# Side-chain swaps in a 70-residue minibinder against a DinB-like domain

A single tryptophan marks one edge of the site studied here. Beside it lie a proline, a leucine and a row of phenylalanines, making a largely greasy surface. Farther along, a loop exposes backbone groups, and several histidines and an arginine add polar character. The target is the DinB-like domain-containing protein from an Acidobacteriota bacterium. All structures and outcomes below were computed; no binding was measured.

Target sequence: MDERITDLTQVAVDARATFGGLTSEQLNWKPAEKSWSVAQCFDHLITTHSLYFPVFDRLAKRTSPSPWEKYSPLSGFFGRFLIKNLDPKNLKKMKTTSKAQPSASEIGDDIIERFCEHQDQLVEALRRLPDAKNTIITSPLLGVVTYSLDDTLTILSVHCRRHFDQAKRVMDVEQPFQAVHAPTA

Starting binder sequence: GFTKRERRILKMTLIEVKEQLESQGVNVSDFIDEDDIDIYENVDDDDDDMDDDQVKSLLKLLGILFNLLF

Modelled complex:
Amino acid sequence: MDERITDLTQVAVDARATFGGLTSEQLNWKPAEKSWSVAQCFDHLITTHSLYFPVFDRLAKRTSPSPWEKYSPLSGFFGRFLIKNLDPKNLKKMKTTSKAQPSASEIGDDIIERFCEHQDQLVEALRRLPDAKNTIITSPLLGVVTYSLDDTLTILSVHCRRHFDQAKRVMDVEQPFQAVHAPTA
Amino acid sequence: GFTKRERRILKMTLIEVKEQLESQGVNVSDFIDEDDIDIYENVDDDDDDMDDDQVKSLLKLLGILFNLLF
Repeated sequence: MDERITDLTQVAVDARATFGGLTSEQLNWKPAEKSWSVAQCFDHLITTHSLYFPVFDRLAKRTSPSPWEKYSPLSGFFGRFLIKNLDPKNLKKMKTTSKAQPSASEIGDDIIERFCEHQDQLVEALRRLPDAKNTIITSPLLGVVTYSLDDTLTILSVHCRRHFDQAKRVMDVEQPFQAVHAPTA
Repeated sequence: GFTKRERRILKMTLIEVKEQLESQGVNVSDFIDEDDIDIYENVDDDDDDMDDDQVKSLLKLLGILFNLLF
């Protein structure tokens, strides 16, 4: 089984273990007005990754590629550039503007279970795809940008871990007794 | 470098990136020189390939947009 698909399953297991016991207040707590809560991190992942389901459905049905996908010479570049920008080590000081946020300030207390269900659906959709990792897709988030299905697996996996790590940092700030046990320098 | 065909696709990419950033409320002139991105006027002009400074500005904007979307 592809390691990226395994990681998409594992991040759901980790999310339930780490955040599954949080109350609605804890899930929706924000360290600052323009920062994300734990719940918002997972809502964002569901929202953005759900946009890929129609793309994966077309690939599973073997729908012909669009002319844009067939003739775009920059798919390798776009994939590598996006993956580089998602790298957790690439934390630019540029804080995301408050306008690029998930929606509602109050998210239901079932968000972690919804994320786990979403990850099951995502893995199932990926399992149905033909073994055609060089297949080029158009990004459902950036309509002019294309990248390979192979890079897509990396993007989804790394993106999940990026926001899992973000959610973990939020929870650690909210629970100061747990933060006291963090490793000392 | 990029080939002529690749630079034409980068020009189309810049148009989309600017539009997407503006829809998110980002003023692109806050991050790059507007002279680097003022290429909308003639999309069918084969001599309007982006120069290296315009490509760098596009990549900066693309990185900003990726951080907003992801």

The tryptophan is the target's W68; its neighbors are P73, L74, F77, F78 and F81. The exposed loop runs from L141 to V145. In the starting model, the binder's helix 1 covered W68 through F78 and reached V144, while helix 3 lay over F81, L82 and L142. The terminal F70 reached the target's H44, H159 and H163. Each trial below was compared with the current lead, the best design so far.

## Trial 1: R5L + L62D + F70R

On the binder, R5 hydrogen-bonded to the backbone of the target's Y71, and L62 packed on F78 and F81. F70 bonded through its backbone to H44, H159 and H163, while its ring lay against L82, L86, L141, I155 and H159. The interface with the target after these swaps was predicted to be much less stable, and the starting design stayed the lead. The variant's placement was too uncertain for its contacts to be read. Charge at two greasy positions, 62 and 70, may have contributed, but the swaps were not separated.

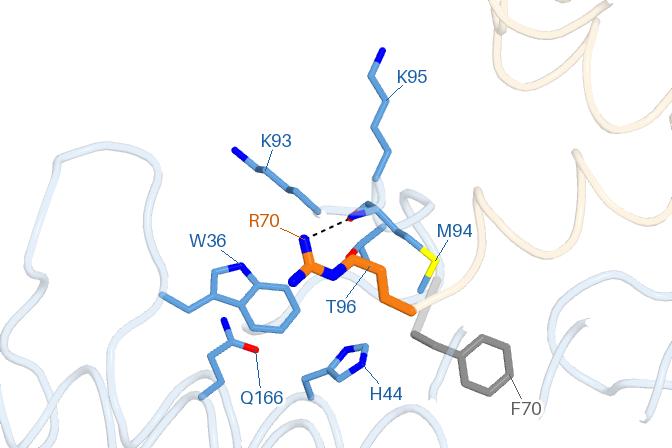
Close-up of F70R, with the old side chain in gray, the new one in orange and target residues including H44, K93 and K95 in blue. Each close-up shows one of several predicted models, with close polar atoms joined by dashes; the text follows the consensus of the predictions, so the two can differ.

## Trial 2: N67R

The binder's N67, on helix 3, hydrogen-bonded to the target's R162. According to the prediction, the N67R variant bound the target better than the current lead, so R67 was carried forward. R67 gave up the bond to R162 and instead bonded to and packed on N85. The longer side chain probably made that new contact possible.

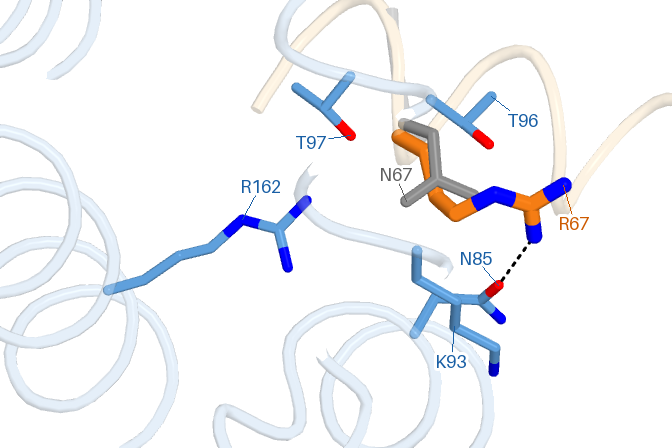
Close-up of N67R beside the target's N85, K93 and R162.

## Trial 3: I9V + T13N

Both residues sat on helix 1 of the binder. I9 packed on the target's W68, P73 and L74, and T13 on F78 and V144. I9V + T13N on the binder: predicted binding sharply down against the current lead, which was kept. No trustworthy placement emerged, so the contacts cannot explain the result. A polar asparagine facing F78 and V144 is one plausible cause, and the smaller valine another.

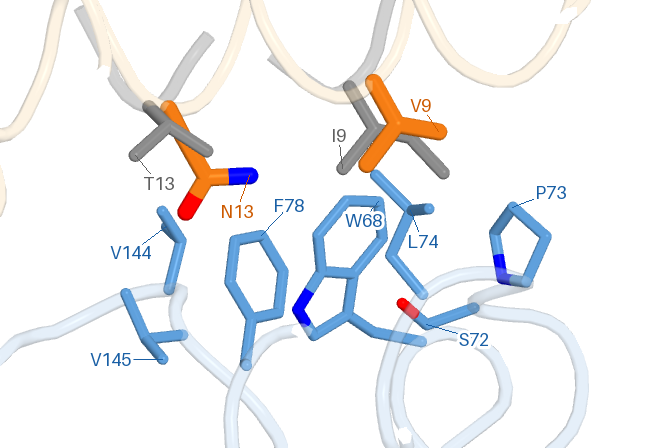
Close-up of I9V and T13N near the target's W68, L74, F78 and V144.

## Trial 4: R67K

R67, gained earlier, bonded to and packed on the target's N85. The interface after R67K was predicted to be less stable, and R67 was retained. K67 still packed on N85 and added M94, but the hydrogen bond was gone and its positive charge lay close to the target's K93. The lost bond and the like charges together offer a likely reason.

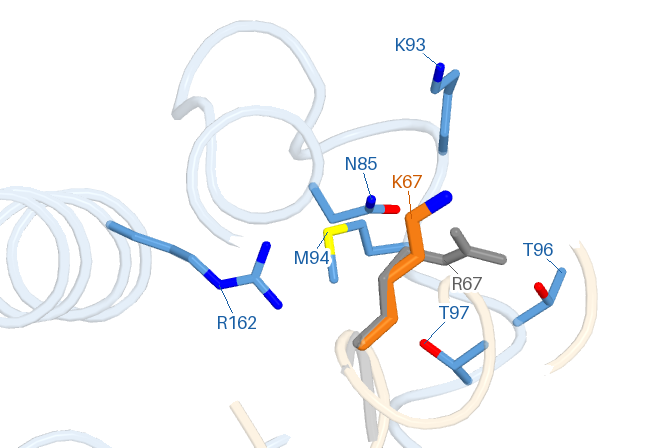
Close-up of R67K with the target's N85, K93, M94 and R162.

## Trial 5: L65F + R67H

The binder's L65 packed on the target's L142, while R67 held N85. According to the prediction, the L65F + R67H variant bound far worse than the current lead and was dropped. F65 kept L142. H67 left N85, packing on M94 and bonding to R162. Elsewhere, the backbone of L69 gained a bond to H44, and T13 lost V144. Losing N85 may have hurt, but these mixed changes do not account for so large a drop.

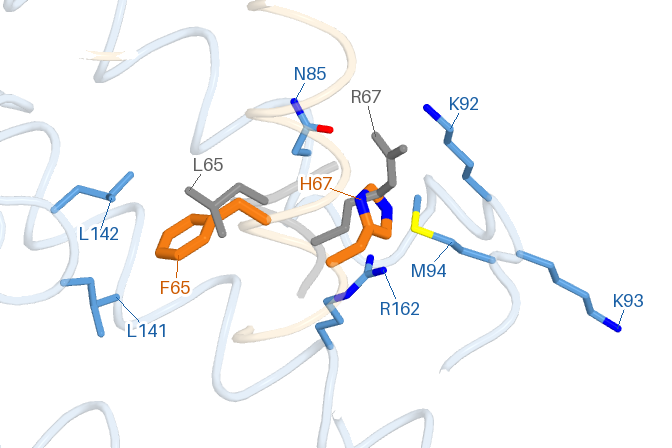
Close-up of L65F and R67H near the target's N85, M94, L142 and R162.

## Trial 6: L62Q + L65A + F70L

L62 packed on the target's F78 and F81, and L65 on L142. F70 combined its backbone bonds to H44, H159 and H163 with side-chain packing on L82, L86, L141 and H159. L62Q + L65A + F70L on the binder: predicted binding far down against the current lead, which stood. The model gave no reliable placement. Each swap removed size or greasiness from a packed position, a plausible shared cause that cannot be divided among them.

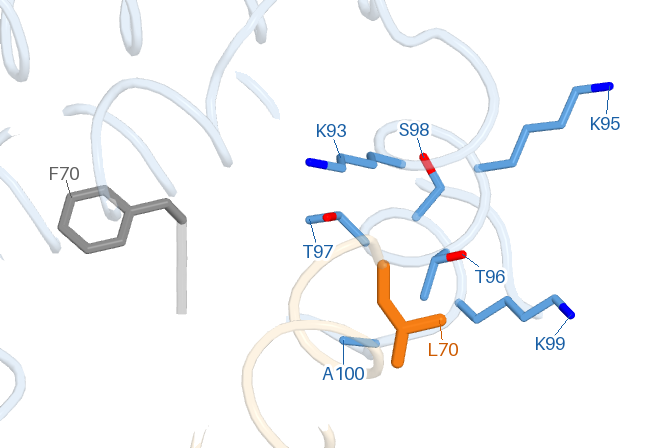
Close-up of F70L, laid onto the earlier design's pose, with the target's K93, K95, S98 and K99.

## Trial 7: E16T + L59P + R67H

The side chain of the binder's E16 hydrogen-bonded to the backbone of the target's G143 and V144, and packed on L142 and V144. L59 packed on F77 and F81, and R67 held N85. The interface after these swaps was predicted to be less stable, and none was kept. T16 retained only L142, P59 merely grazed F81, and H67 exchanged N85 for M94 and R162. M12 gained V144, F70 gained L142, and T13 moved from V144 to V145. The loss of E16's bonds is one likely contributor among several.

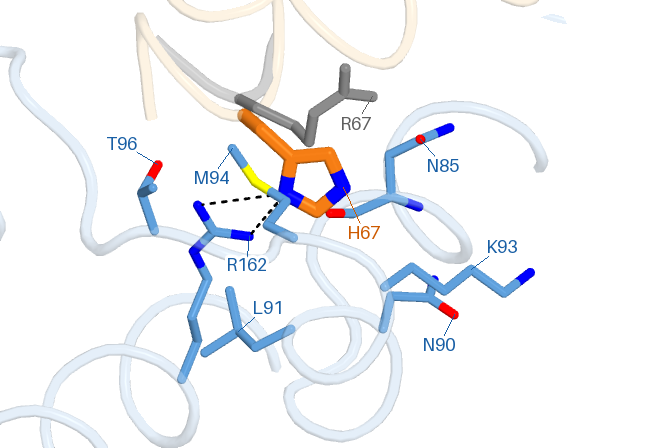
Close-up of R67H with the target's N85, K93, M94 and R162.

## Trial 8: E6K + I9L + F66W

The binder's E6 packed on the target's P73 and L74, I9 on those two plus W68, and F66 on F81, L82 and V145. According to the prediction, the E6K + I9L + F66W variant bound far worse than the current lead, so all three swaps were discarded. With no dependable placement, the contacts leave the cause open. Tryptophan's extra bulk at position 66 is only one possibility.

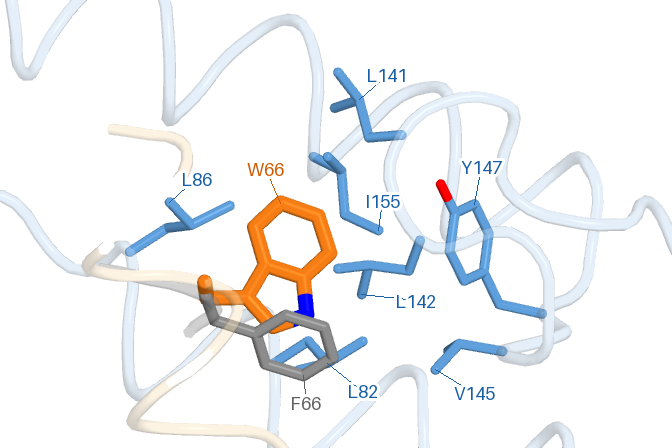
Close-up of F66W near the target's L82, L86, L142 and V145.

## Trial 9: E6M + L62A

E6 packed on the target's P73 and L74, and L62 on F78 and F81. E6M + L62A on the binder: predicted binding strongly down against the current lead, which remained in place. M6 kept both of its partners, whereas A62 kept F81 and lost F78. L10 also lost L74, although V26 gained K99 and F70 gained L142. The small alanine probably filled less of the greasy surface, but the trial did not isolate its effect.

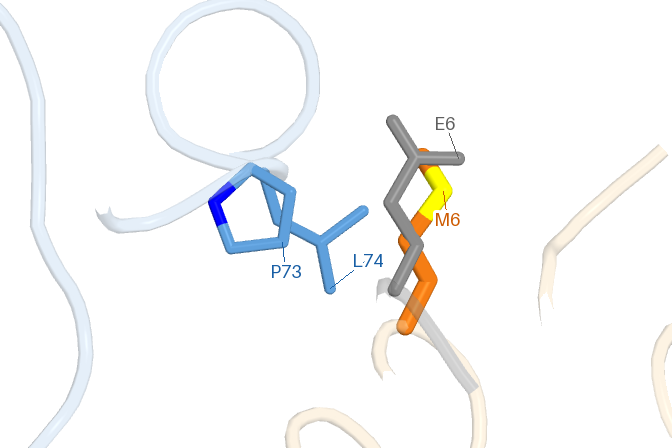
Close-up of E6M against the target's P73 and L74.

## Trial 10: R5F + L69M

The side chain of the binder's R5 bonded to the backbone of the target's Y71, and L69 packed on L141. The interface after R5F + L69M was predicted to be more stable, and both swaps were carried forward. F5 packed on P73 in place of the polar bond, M69 moved to L142, and F70 also gained L142. An aromatic ring against proline is a favorable pairing that may have helped, though the two swaps share the credit.

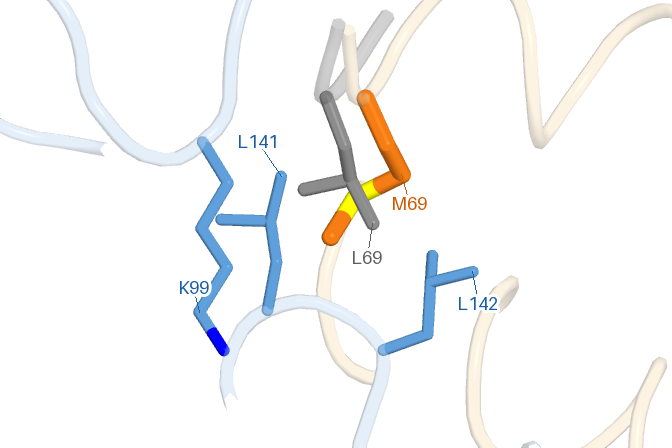
Close-up of L69M with the target's K99, L141 and L142.

## Trial 11: F2I + Q24E

The binder's F2 packed on the target's L74 and F77, and Q24 on K99. According to the prediction, the F2I + Q24E variant bound far worse than the current lead and was not adopted. I2 had no lasting contact, and E24 only brushed K99 and A100. E16 gained a bond to the backbone of G143, while F70 lost L142. Losing the aromatic ring at position 2 is a plausible main cost, though not an isolated one.

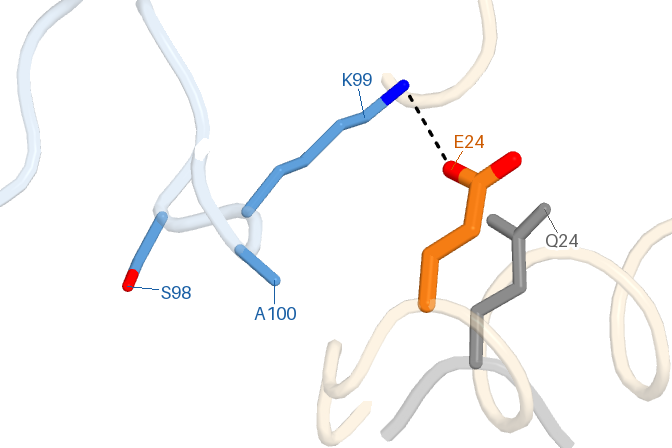
Close-up of Q24E beside the target's S98, K99 and A100.

## Trial 12: L10R

The binder's L10 packed on the target's L74, F77 and F78. L10R on the binder: predicted binding steeply down against the current lead, so L10 stayed. The placement could not be trusted, and no new contacts can be described. Here the swap stood alone, and a positive charge facing a greasy cluster is the likely problem.

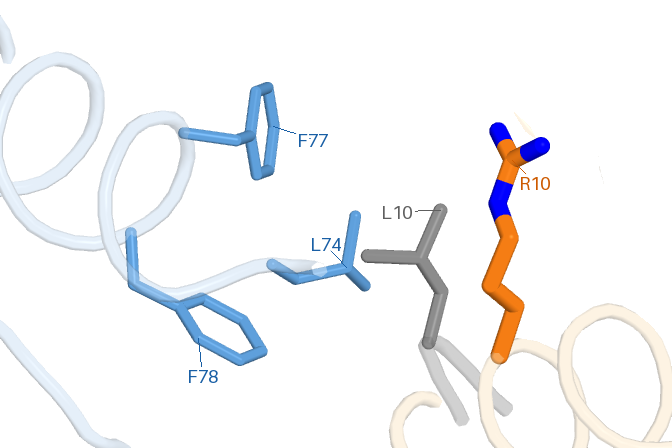
Close-up of L10R, laid onto the earlier design's pose, with the target's L74, F77 and F78.

## Trial 13: F70E

F70 made backbone bonds to the target's H44, H159 and H163, and its ring packed on L82, L86, L141, L142 and H159. The interface after F70E was predicted to be about as stable as before, and F70 was kept. E70 preserved all three backbone bonds, but its side chain packed only on L86. M12 gained V144 and E16 strengthened its loop contacts, while T13 lost V144 and L10 lost F78. The surviving backbone bonds may explain why the ring mattered little here.

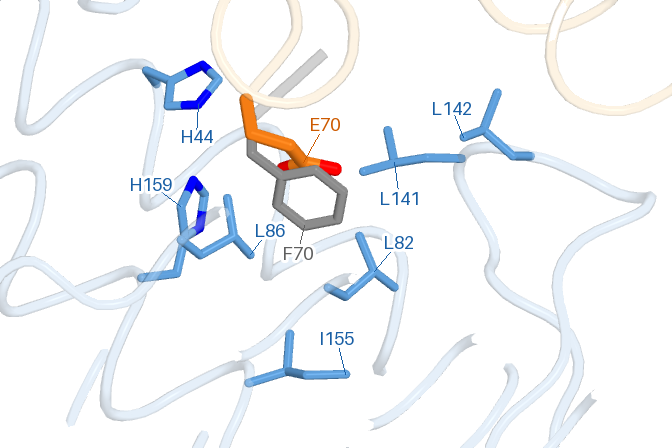
Close-up of F70E near the target's H44, L86, L141 and H159.

## Trial 14: F31Y + L62F + R67V

The binder's F31 packed on the target's M94 and K95, and L62 on F81. R67 bonded to N85 through its side chain and to R162 through its backbone. According to the prediction, the F31Y + L62F + R67V variant bound far worse than the current lead, which was retained. The binder shifted: Y31 met T96, F62 covered F78 and F81, and V67 packed on K93. T13 lost V144, and F70 lost L142 and its bond to H159. Valine's side chain cannot hydrogen-bond to N85, a likely part of the loss.

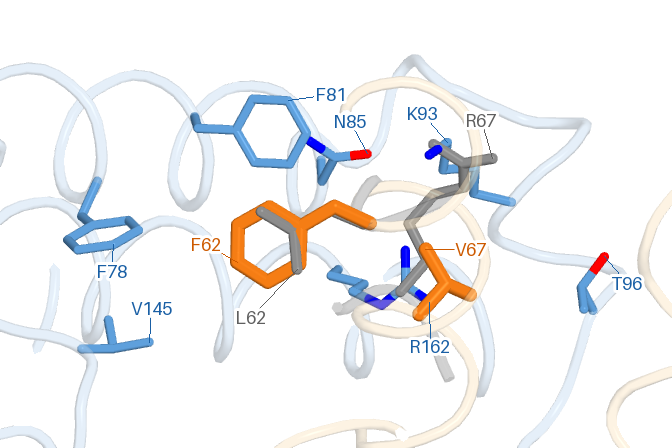
Close-up of L62F and R67V with the target's F78, F81, N85 and K93.

## Trial 15: G1S + T13V + F66I

The binder's G1 had no settled contact, T13 packed on the target's F78 and V144, and F66 on F81, L82, L142 and V145. G1S + T13V + F66I on the binder: predicted binding up against the current lead, and all three swaps were carried forward. S1 remained without a settled contact. V13 added V145, while I66 kept only L82. M12 gained V144, and E16 gained L142 and a bond to the backbone of G143, though F70 lost L82, L86 and H159 packing. Greasy V13 suits its neighbors and may have helped, but the effects were not separated.

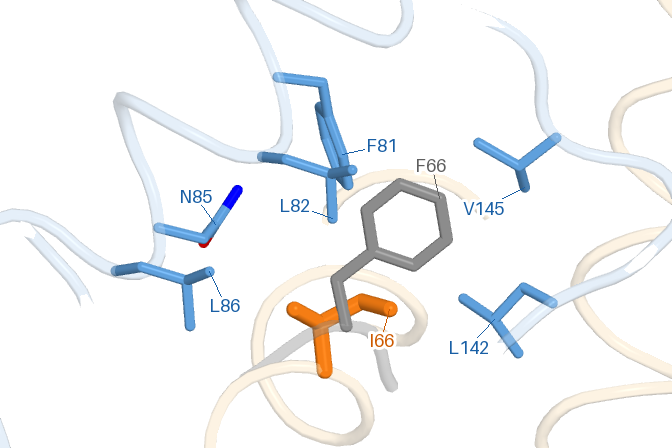
Close-up of F66I near the target's F81, L82, L142 and V145.

## Trial 16: E6M + V17L + L68Q

E6 packed on the target's P73 and L74, V17 on L142, and L68 lay only loosely near S98, K99 and A100. The interface after these swaps was predicted to be much less stable, and the lead was unchanged. M6 and L17 kept their partners, and Q68 gained a backbone bond to S98. However, E16 lost L142 and its bond to G143, and M69 lost L142. This weaker hold on the loop may have contributed.

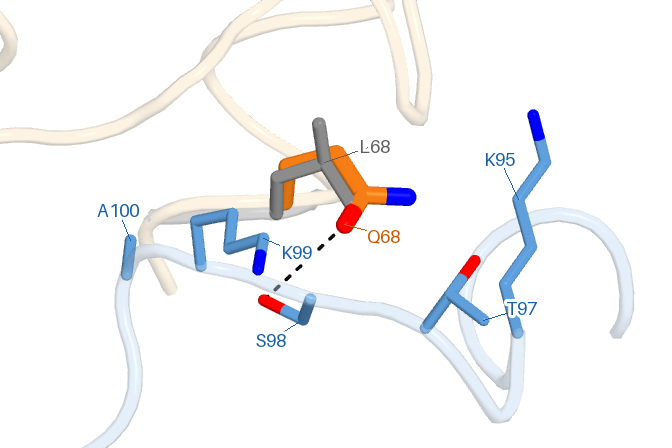
Close-up of L68Q with the target's K95, S98, K99 and A100.

## Trial 17: E6Y + I9V + F70L

E6 packed on the target's P73 and L74, and I9 on W68, P73, L74 and F78. F70 made backbone bonds to H44, H159, R162 and H163, and packed on L141 and L142. According to the prediction, the E6Y + I9V + F70L variant bound far worse than the current lead and was set aside. The binder shifted. Y6 lost L74, V9 lost F78, and F2 lost both L74 and F77. L70 packed on T48, L86, L141 and H159, but its backbone lost R162. Valine's smaller size may have weakened the greasy contact, with the other swaps also in play.

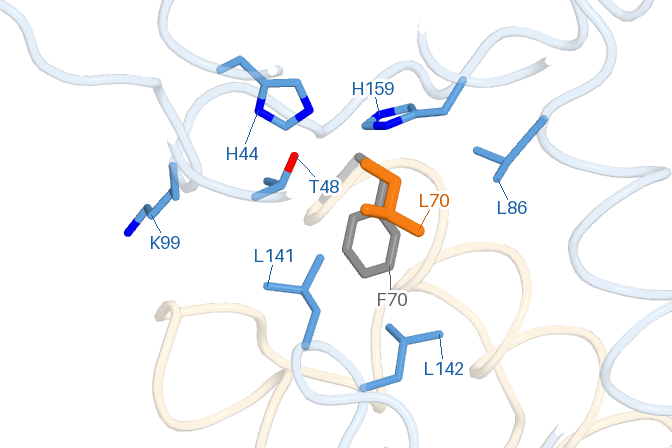
Close-up of F70L near the target's H44, T48, L86 and H159.

## Trial 18: V26Y

The binder's V26 packed on the target's A100. V26Y on the binder: predicted binding down against the current lead, so V26 was kept. Y26 touched A100 and Q101, and F70 gained L86. Yet I66 lost L82, and the backbone of F70 lost its bond to R162. The bulkier side chain may have gained local contact at the expense of the fit elsewhere.

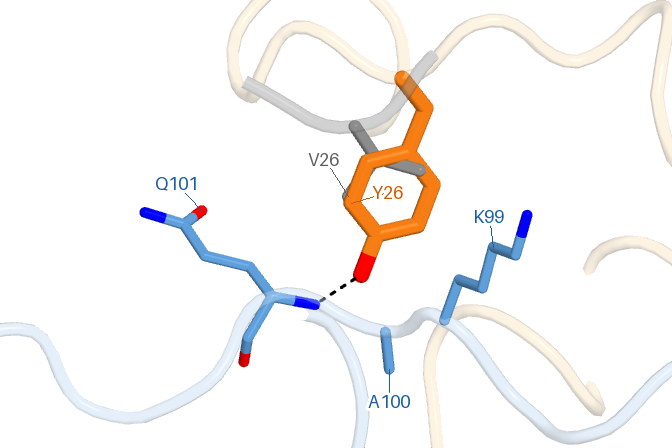
Close-up of V26Y with the target's K99, A100 and Q101.

## Overall best design

The best design was the lead from trial 15, carrying G1S, R5F, T13V, F66I, N67R and L69M. It was predicted to bind far better than the starting design.

Final binder sequence: SFTKFERRILKMVLIEVKEQLESQGVNVSDFIDEDDIDIYENVDDDDDDMDDDQVKSLLKLLGILIRLMF

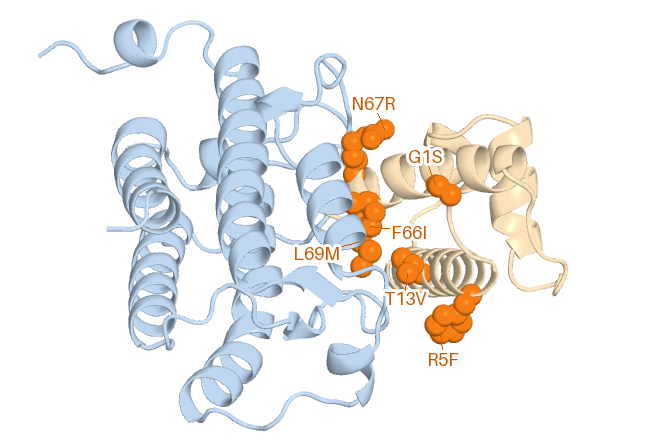
The whole final complex, with the target in pale blue, the binder in pale orange and the side chains that differ from the start as orange spheres.

## What this target wants from a binder

The predictions favor a greasy helix 1 face against the target's W68, P73, L74, F77 and F78. In the final model, F2, F5, I9, L10 and V13 supply it. L10 has the clearest support, since arginine there failed alone. Keeping F2 and I9, and avoiding asparagine at 13, also seems prudent, though those swaps were tested in company. On helix 3, L62 is best left as a medium-sized greasy residue, with the same caution.

Position 67 favors arginine, which bonds to N85. Asparagine and lysine were each predicted to be weaker in single swaps, while histidine and valine appeared only in losing combinations. At position 16, glutamate suits the exposed backbone of G143 and V144, though its replacement was not isolated.

At position 70, the backbone bonds to the histidines seem to matter more than the ring: glutamate alone changed little. At position 26, the smaller valine is favored over tyrosine. The general advice is to match greasy with greasy, keep charge away from the phenylalanine cluster, avoid placing lysine near K93, and check that a new local contact does not cost others elsewhere.